Target, phosphopantetheine-binding protein from Xenorhabdus: QETSFARESYVAPEGEVEEQMAALWSALLGIGQVGRHDDFFALGGHSLRAIRLINLVQQHFAVHIELSRLFRHSTLTDFSRQVLLAVLTNEFNSDELNELVSTRGENYE

Starting antibody Fv, numbered sequentially along each chain: VH: EVQLVQSGAELKKPGESLKISCKASGYKFTNYAMVWVRQMPGEGLEWMGSIYLLISDIRYSLSFEGRVTFSVDKSTTTAYLQWSSLKVSDSAIYYCARRPGRRHSRDALDPWGQGTLVTVSS VL: DIVMTQSPSSLSASVGDRVTITCRASQSIGSYLNWYQQKPGKAPKVLIYAASNLQSGIPSRFSGSGSGSHFTLTISSLQPEDFATYYCQESKSRFTITFGQGTKVEIK

Here is the predicted structure of the unmutated complex.
């Protein structure tokens, strides 16, 4: 039951998408606490779990996400950003996205 | 059951502050937008603004910008509408409603809260 | 801003009548149009989404049609419980919401 994952320090999830994503990873991987810099594959995620995560994420956020996004962006924060981008590009057109960036001037994650 | 339950009727005087609530249940609160709608006596529906919870983005209609403030408490899944200084012209019924995104299969406002009657009179 | 105009503003009808309400948008909104029913003292409820899709639980006598800038809501045989005010609402913009001014359907 003991994992040999390399975890240097815990930094809490930041923002709504990261918080929800941490809960999904925690449930899938059986780990009580997932930090924003934790890597899915370092936490014991393998290819089957990666496929399951993609299915859970697509259902939970109502978006389409390519499995390759997880392999290329495998930390909690990086993958959460990919999911947020999918939500935003599905929801808003380019003019509306530009307006979100210009009026807020901040990170939406 | 998906539902929105609003706070009770309010009788206020001009110049007073007010905060009314909309408690959501039965769905993932932060995955949907919340909308506030005013209905003046005998009038139609008027959009006041929206809260896009997943990205913490608030949009006010021009008629209401600077006149009201929206807020949420994610831990109690409650949205709030507040005035710092009520006017007699704020007398109306106020509804909250859930707005699904395009990524959801339906984008109509559903459900609606039951409405909160606000009466402002001197 | 998109302006939504309903016609007529009010009408009187009898049980069994066919009722048609129109909604026009100031610019094309594709099929991004919803219809709501509101009875006195009650919150609005969804009848039709995406111009022509009947919401679950709504009787089949209600139908919607149209695309672009011209839309209709039809009640094929008016029932006593259908006397209410009806609103169209554009859903093309994700930042704003615009309702039509409403159509009151009254008992003749």
């Amino acid at each position: 039951q003991e994992t040999s994952f390399a975890r240097e320090s815990y930094v809490a999830p930041e923002g709504e998408v990261e918080e929800q994503m941490a809960a999904l990873w925690s449930a899938l991987l059986g780990i009580g606490q997932v930090g924003r810099h934790d890597d899915f594959f370092a936490l014991g995620g393998h290819s089957l779990r990666a496929i399951r995560l993609i299915n859970l994420v697509q259902q939970h956020f109502a978006v389409h996400i390519e499995l390759s996004r997880l392999f290329r962006h495998s930390t909690l924060t990086d993958f959460s950003r990919q999911v947020l981008l999918a939500v935003l590009t599905n929801e808003f057109n380019s003019d509306e996205l530009n307006e979100l960036v210009s009026t807020r001037g901040e990170n939406y994650e | 059951e998906v539902q929105l339950v609003q706070s009770g009727a309010e009788l206020k005087k001009p110049g007073e502050s007010l905060k009314i609530s909309c408690k959501a249940s039965g769905y993932k609160f932060t995955n949907y937008a919340m909308v506030w709608v005013r209905q003046m006596p005998g009038e139609g529906l008027e959009w006041m603004g929206s809260i896009y919870l997943l990205i913490s983005d608030i949009r006010y209609s021009l008629s209401f910008e600077g006149r009201v403030t929206f807020s949420v408490d994610k831990s109690t899944t409650t949205a709030y509408l507040q005035w710092s200084s009520l006017k007699v012209s704020d007398s109306a019924i106020y509804y909250c409603a859930r707005r699904p995104g395009r990524r959801h299969s339906r984008d109509a406002l559903d459900p609606w809260g039951q409405g909160t009657l606000v009466t402002v009179s001197s | 801003d998109i302006v939504m105009t309903q016609s007529p503003s009010s009408l009187s009808a009898s049980v069994g009548d066919r009722v048609t309400i129109t909604c026009r948008a100031s610019q094309s909104i594709g099929s991004y149009l919803n219809w709501y029913q509101q009875k006195p003292g009650k919150a609005p409820k969804v009848l039709i989404y995406a111009a022509s899709n009947l919401q679950s639980g709504i009787p089949s006598r209600f139908s919607g049609s149209g695309s672009g800038s011209h839309f209709t809501l039809t009640i094929s045989s008016l029932q006593p419980e259908d006397f209410a005010t009806y609103y169209c609402q554009e859903s093309k913009s994700r930042f704003t919401i615009t309702f039509g001014q409403g159509t009151k359907v009254e008992i003749k």

All structures and binding effects here are computed predictions, not measurements.

## Variant 1

The starting design is the first baseline. Heavy T30, in CDR-H1, lies against target E16 and hydrogen-bonds to it and Q20. With T30A, is predicted binding tightened or loosened?

Result: Tightened, by the look of it, and this becomes the baseline. Alanine still touches E16, while heavy L54 reaches target F61 and framework heavy K74 adds a salt bridge to target E19. The smaller side chain may let its neighbours settle closer.

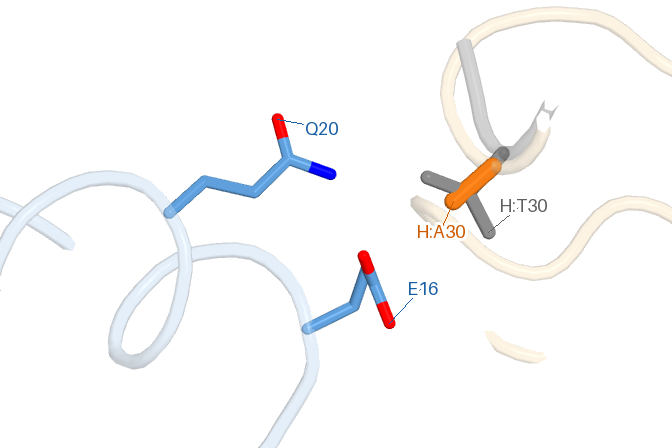
Heavy T30A beside target E16 and Q20, with the old side chain gray, the new one orange and target residues blue. Here and below, any dashes link polar atoms that lie close in one sampled model; the description keeps to bonds found in a majority of the models.

## Variant 2

Heavy N31, in CDR-H1, hydrogen-bonds to target Q20 and the backbone of H60. Is predicted binding diminished in the N31D variant?

Result: Yes, greatly diminished, so the baseline stands. D31 makes no lasting contact, and heavy K28 leaves target H60. Aspartate lacks asparagine's hydrogen-bond donor and brings negative charge to an acidic surface, both probably costly.

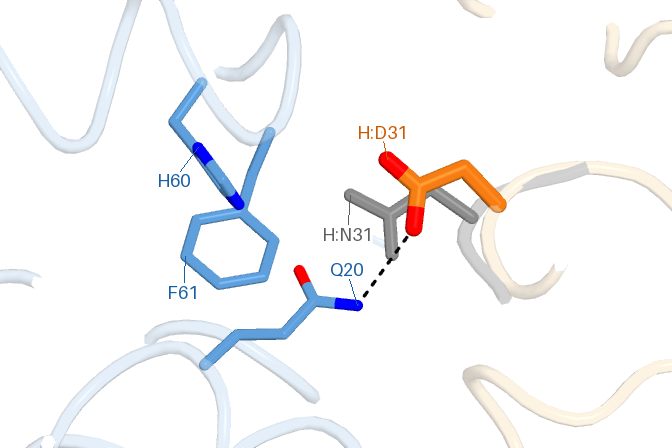
Heavy N31D with target Q20, H60 and F61.

## Variant 3

Heavy I55, in CDR-H2, rests on target L88 and F92, its backbone bonding to R104. Light F95, in CDR-L3, contacts target F92, E96, E99 and L100. For heavy I55L with light F95W, in which direction does predicted binding change?

Result: Downward: binding deteriorates in the model, and neither substitution is kept. L55 loses target F92, and W95 loses target E99. Both remain hydrophobic, so shape may be the problem, though their effects cannot be separated.

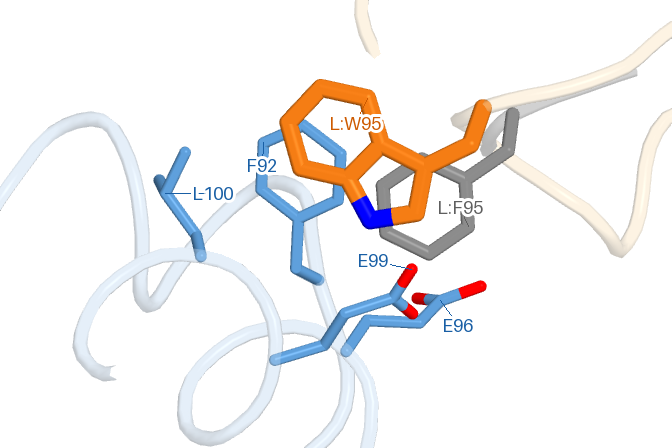
Light F95W among target F92, E96, E99 and L100.

## Variant 4

Heavy K28, in CDR-H1, leans on target H60. Is the interaction likely to be reinforced by K28I?

Result: Yes, it is predicted to be reinforced, giving a new baseline. I28 keeps the H60 contact, and the backbone of heavy R103 regains a hydrogen bond to target N90. A compact, branched side chain may sit against the histidine ring more steadily than flexible lysine.

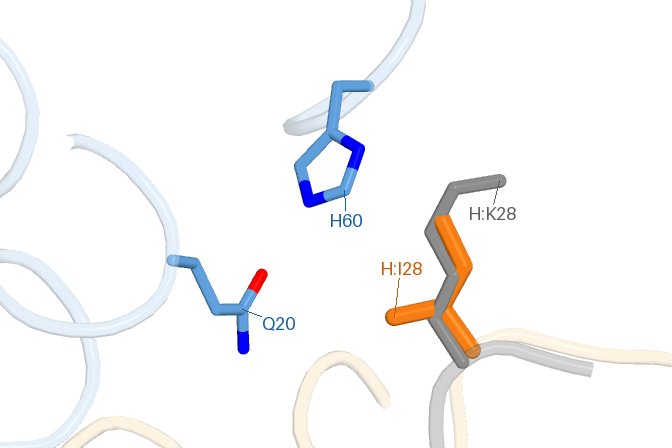
Heavy K28I near target Q20 and H60.

## Variant 5

In CDR-H2, heavy L54 contacts target E16, V17 and V87, heavy S56 grazes target R104, and heavy R59 forms a salt bridge with target E99. Light K92 brushes target E96. True or false: heavy L54M, S56Y and R59K with light K92H should bind less tightly than the baseline.

Result: True, it is predicted to bind less tightly and is set aside. M54 keeps target V17 but trades E16 and V87 for F61. K59 loses the salt bridge, while Y56 and H92 stay peripheral. Altered hydrophobic packing may contribute, but no substitution is isolated.

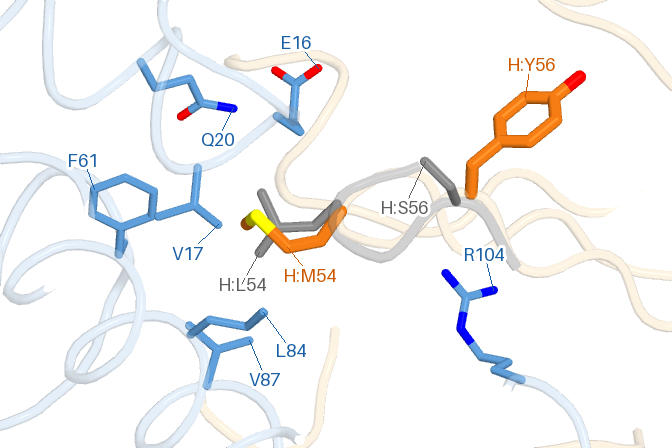
Heavy L54M and S56Y with target E16, V17, Q20, F61, L84, V87 and R104.

## Variant 6

Heavy I28 touches target H60, and heavy R59 pairs with target E99. Would you expect I28E with R59Q to help the binder engage?

Result: No, it should severely hinder engagement, and the baseline is unchanged. The model finds no reliable binding arrangement, so contacts cannot explain the loss. Making the binder more negative plausibly works against this acidic target.

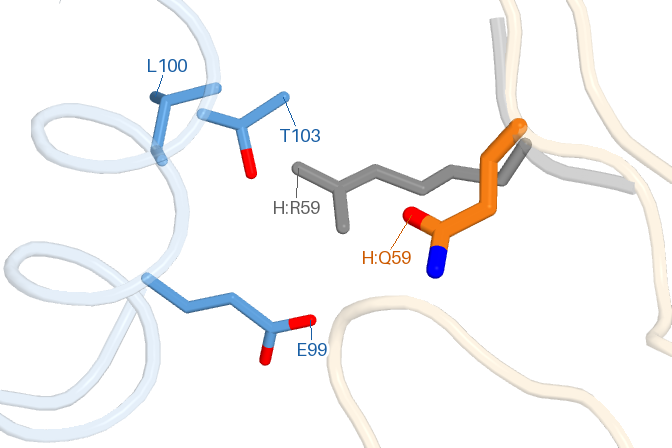
Heavy R59Q, overlaid on the baseline pose, with target E99, L100 and T103.

## Variant 7

Heavy I28 contacts target H60, heavy L53 skims target E16, and heavy L54 lies on target E16, V17 and V87. In CDR-H3, the backbone of heavy R102 bonds to target E91. With I28T, L53N, L54K and R102E, is predicted binding tightened or loosened?

Result: Much loosened, by the look of it, and none is retained. No dependable placement emerges. Lysine facing valines and glutamate near target E91 are both suspects, but neither is tested alone.

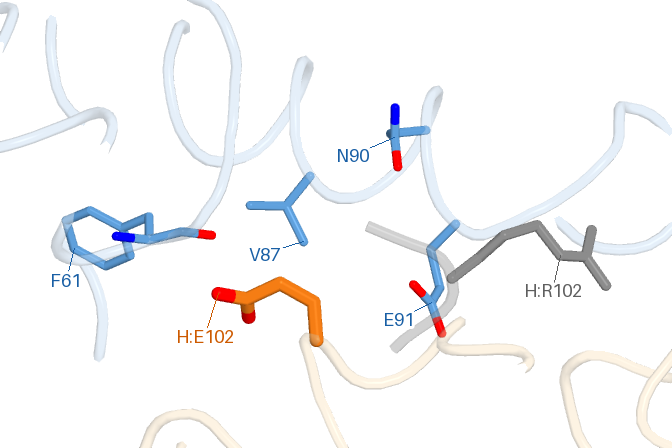
Heavy R102E, superimposed on the baseline pose, with target F61, V87, N90 and E91.

## Variant 8

Heavy I28 meets target H60, heavy L54 meets target E16, V17 and V87, and heavy D57 meets target L100. Light R94 forms a salt bridge with target E91 and contacts F92 and E96. Is predicted binding diminished by heavy I28L, L54F and D57G with light R94F?

Result: Yes, sharply diminished, so the baseline holds. The binder's position is too uncertain to assign contacts. Crowding at heavy 54 or the loss of light R94's charge could contribute.

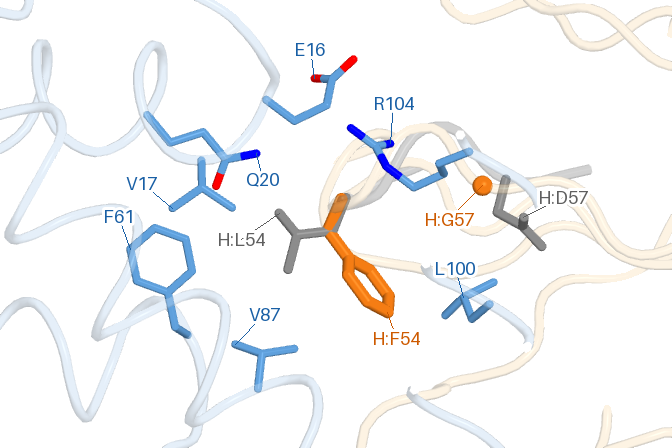
Heavy L54F and D57G with target E16, V17, Q20, F61, V87, L100 and R104.

## Variant 9

Heavy D57 rests on target L100. Light R94 pairs with target E91, touches F92 and E96, and bonds to E96 through its backbone. For heavy D57Y with light R94P, which way does predicted binding move?

Result: Downward: modelled binding deteriorates, and the pair is dropped. Y57 adds a hydrogen bond to target T103. P94 still touches target F92 and E96, but proline has neither a charge nor a backbone NH, and its polar links vanish. These losses, along with heavy I55's bond to target R104, may outweigh the gain.

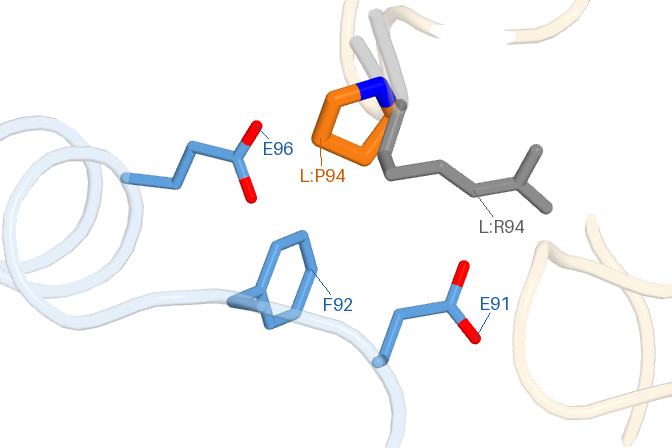
Light R94P beside target E91, F92 and E96.

## Variant 10

Heavy L53, heavy G101 and light S93 only graze target E16, E91 and E96, respectively. Light F95 lies among target F92, E96, E99 and L100. Are heavy L53P and G101R with light S93R and F95L likely to reinforce the interaction?

Result: Yes, reinforcement is predicted, and all four enter the baseline. R101, in CDR-H3, forms a salt bridge with target E91 and bonds to the backbone of F61. R93, in CDR-L3, pairs with target E96 and E99. L95 keeps the old contacts and adds a backbone bond to target E96, while P53 stays marginal. Heavy Y52 now engages target E91 and F92. Charge complementarity is a likely reason, though the credit belongs to the group.

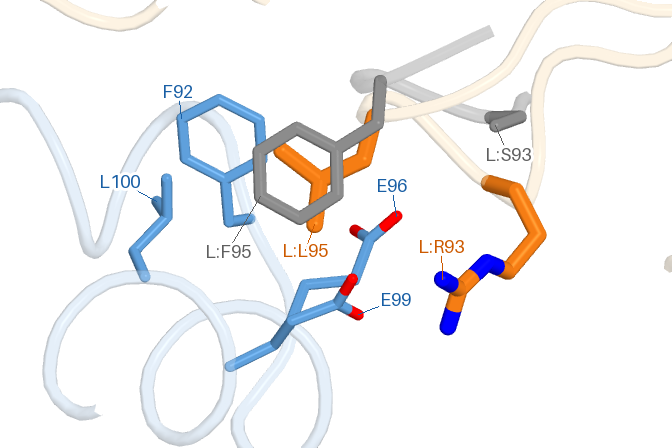
Light F95L and S93R with target F92, E96, E99 and L100.

## Variant 11

Light K92 skims target N93 and E96, and light L95 contacts target F92, E96, E99 and L100. True or false: K92I with L95R should bind less tightly than the baseline.

Result: False; predicted binding is roughly equal, and the baseline stays. I92 remains peripheral. R95 preserves most of the packing and forms a salt bridge with target E99, but heavy Y52 loses target E91. Gains and losses may cancel.

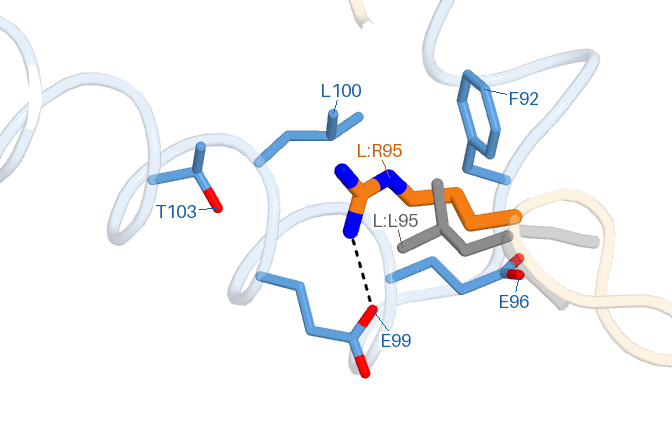
Light L95R among target F92, E96, E99, L100 and T103.

## Variant 12

Light K92 has only glancing contact with target N93 and E96. Would you expect K92Y to help the binder engage?

Result: No, modelled engagement seems unaffected, and lysine stays. Tyrosine brushes the same residues, suggesting that this position is too far out to matter much.

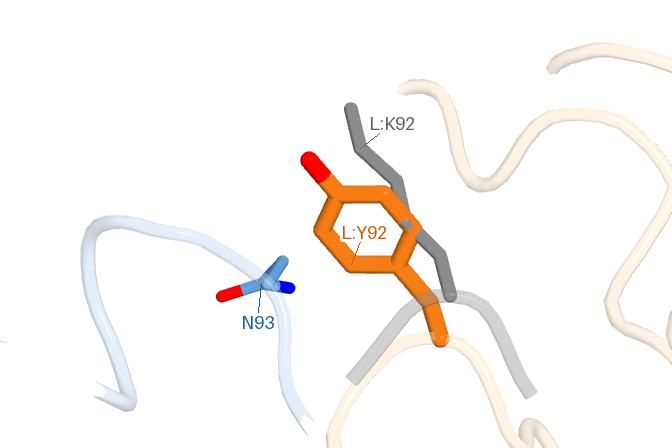
Light K92Y near target N93.

## Variant 13

Heavy S56 has no persistent target contact, and heavy R102 bonds through its backbone to target N90. With S56G and R102N, is predicted binding tightened or loosened?

Result: Tightened, it appears, and both join the baseline. G56 just brushes target R104, and N102 has no steady partner, so their own contacts do not explain the gain. The loops may settle differently, since heavy L54 picks up target F61 and V87 and heavy I55 picks up target L84. Similar shifts brought no benefit in variant 12, however.

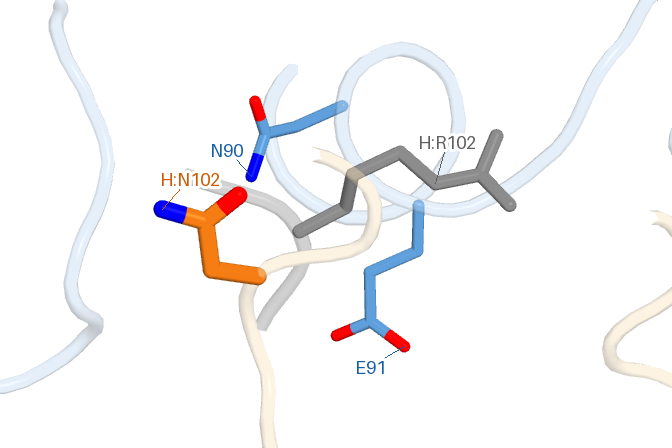
Heavy R102N beside target N90 and E91.

## Variant 14

Heavy I55 nestles among target L84, L88, F92 and L100, its backbone bonding to R104. Heavy R101 binds target E91 and the backbone of F61. Is predicted binding diminished by I55R with R101F?

Result: Yes, heavily diminished, and the baseline is kept. The binder adopts a different pose, with R55 at target L85 and T89 and F101 on target L84, V87 and L88. Putting charge into a hydrophobic patch while removing it from an acidic one probably upsets the original fit.

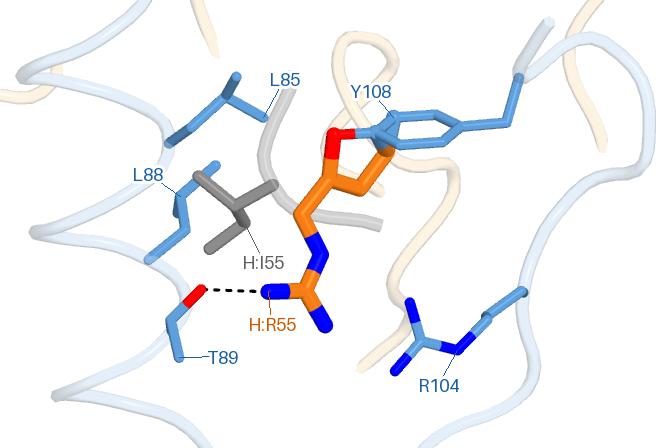
Heavy I55R, with the baseline binder overlaid on the new pose, near target L85, L88, T89, R104 and Y108.

## Variant 15

Heavy R59 forms a salt bridge with target E99. For R59T, indicate the direction of any predicted change in binding.

Result: No clear change is predicted, and arginine remains. T59 hydrogen-bonds to target R104 instead. That bond may compensate, or the salt bridge may add little now that light R93 also pairs with target E99.

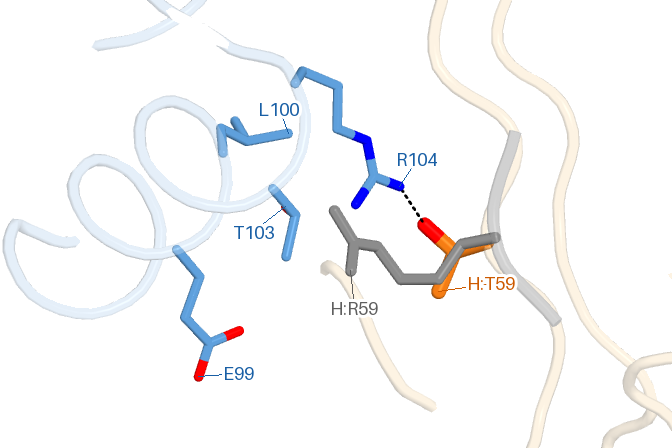
Heavy R59T with target E99, L100, T103 and R104.

## Variant 16

Heavy Y52, in CDR-H2, hydrogen-bonds to target E91 and lies against E91 and F92. Is the interaction likely to be reinforced by Y52N?

Result: No, it is predicted to be undermined, so tyrosine stays. N52 makes no lasting contact, probably because it is too short and lacks a ring to set against target F92.

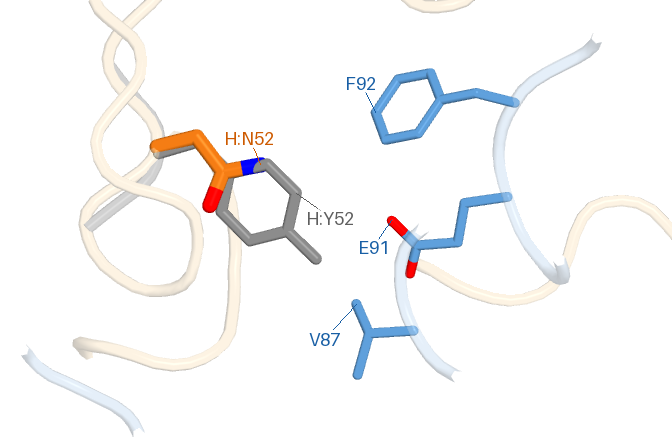
Heavy Y52N near target V87, E91 and F92.

## What the target favors

The best design is variant 13, predicted to bind far better than the start. It carries heavy K28I, T30A, L53P, S56G, G101R and R102N, with light S93R and F95L.

Final sequence: VH: EVQLVQSGAELKKPGESLKISCKASGYIFANYAMVWVRQMPGEGLEWMGSIYPLIGDIRYSLSFEGRVTFSVDKSTTTAYLQWSSLKVSDSAIYYCARRPRNRHSRDALDPWGQGTLVTVSS VL: DIVMTQSPSSLSASVGDRVTITCRASQSIGSYLNWYQQKPGKAPKVLIYAASNLQSGIPSRFSGSGSGSHFTLTISSLQPEDFATYYCQESKRRLTITFGQGTKVEIK

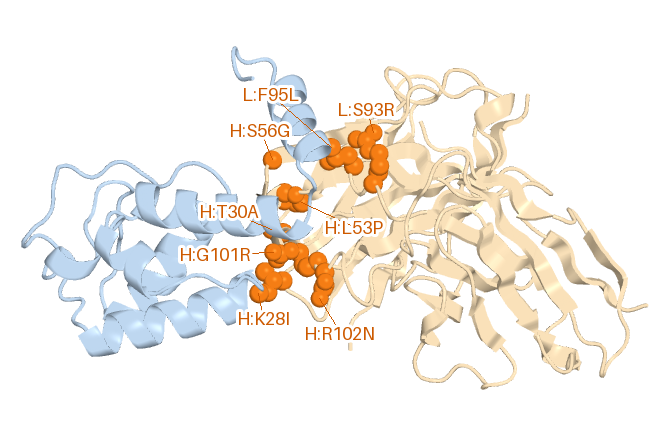
The final complex, with the target pale blue, the binder pale orange and side chains changed from the start as orange spheres.

The predictions favor a hydrophobic centre bordered by positive charge. Heavy L54 covers target V17, F61 and V87, and heavy I55 covers target L84, L88, F92 and L100. Light L95 and the ring of heavy Y52 also meet target F92. Arginines at heavy 101 and 103 and light 93 and 94 face target E91, E96 and E99, while heavy K74 pairs with target E16 and E19.

In CDR-H1, the predictions favor isoleucine at heavy 28 against target H60, a small alanine at heavy 30, and asparagine at heavy 31 for target Q20 and the H60 backbone. Heavy 59 and light 92 tolerate some change, and light 95 appears to accept arginine.

The clearest things to avoid are aspartate at heavy 31 and asparagine at heavy 52. On evidence from combined substitutions only, the predictions also disfavor added glutamates, charge at heavy 54 or 55, and removing the arginine at heavy 101 or light 94.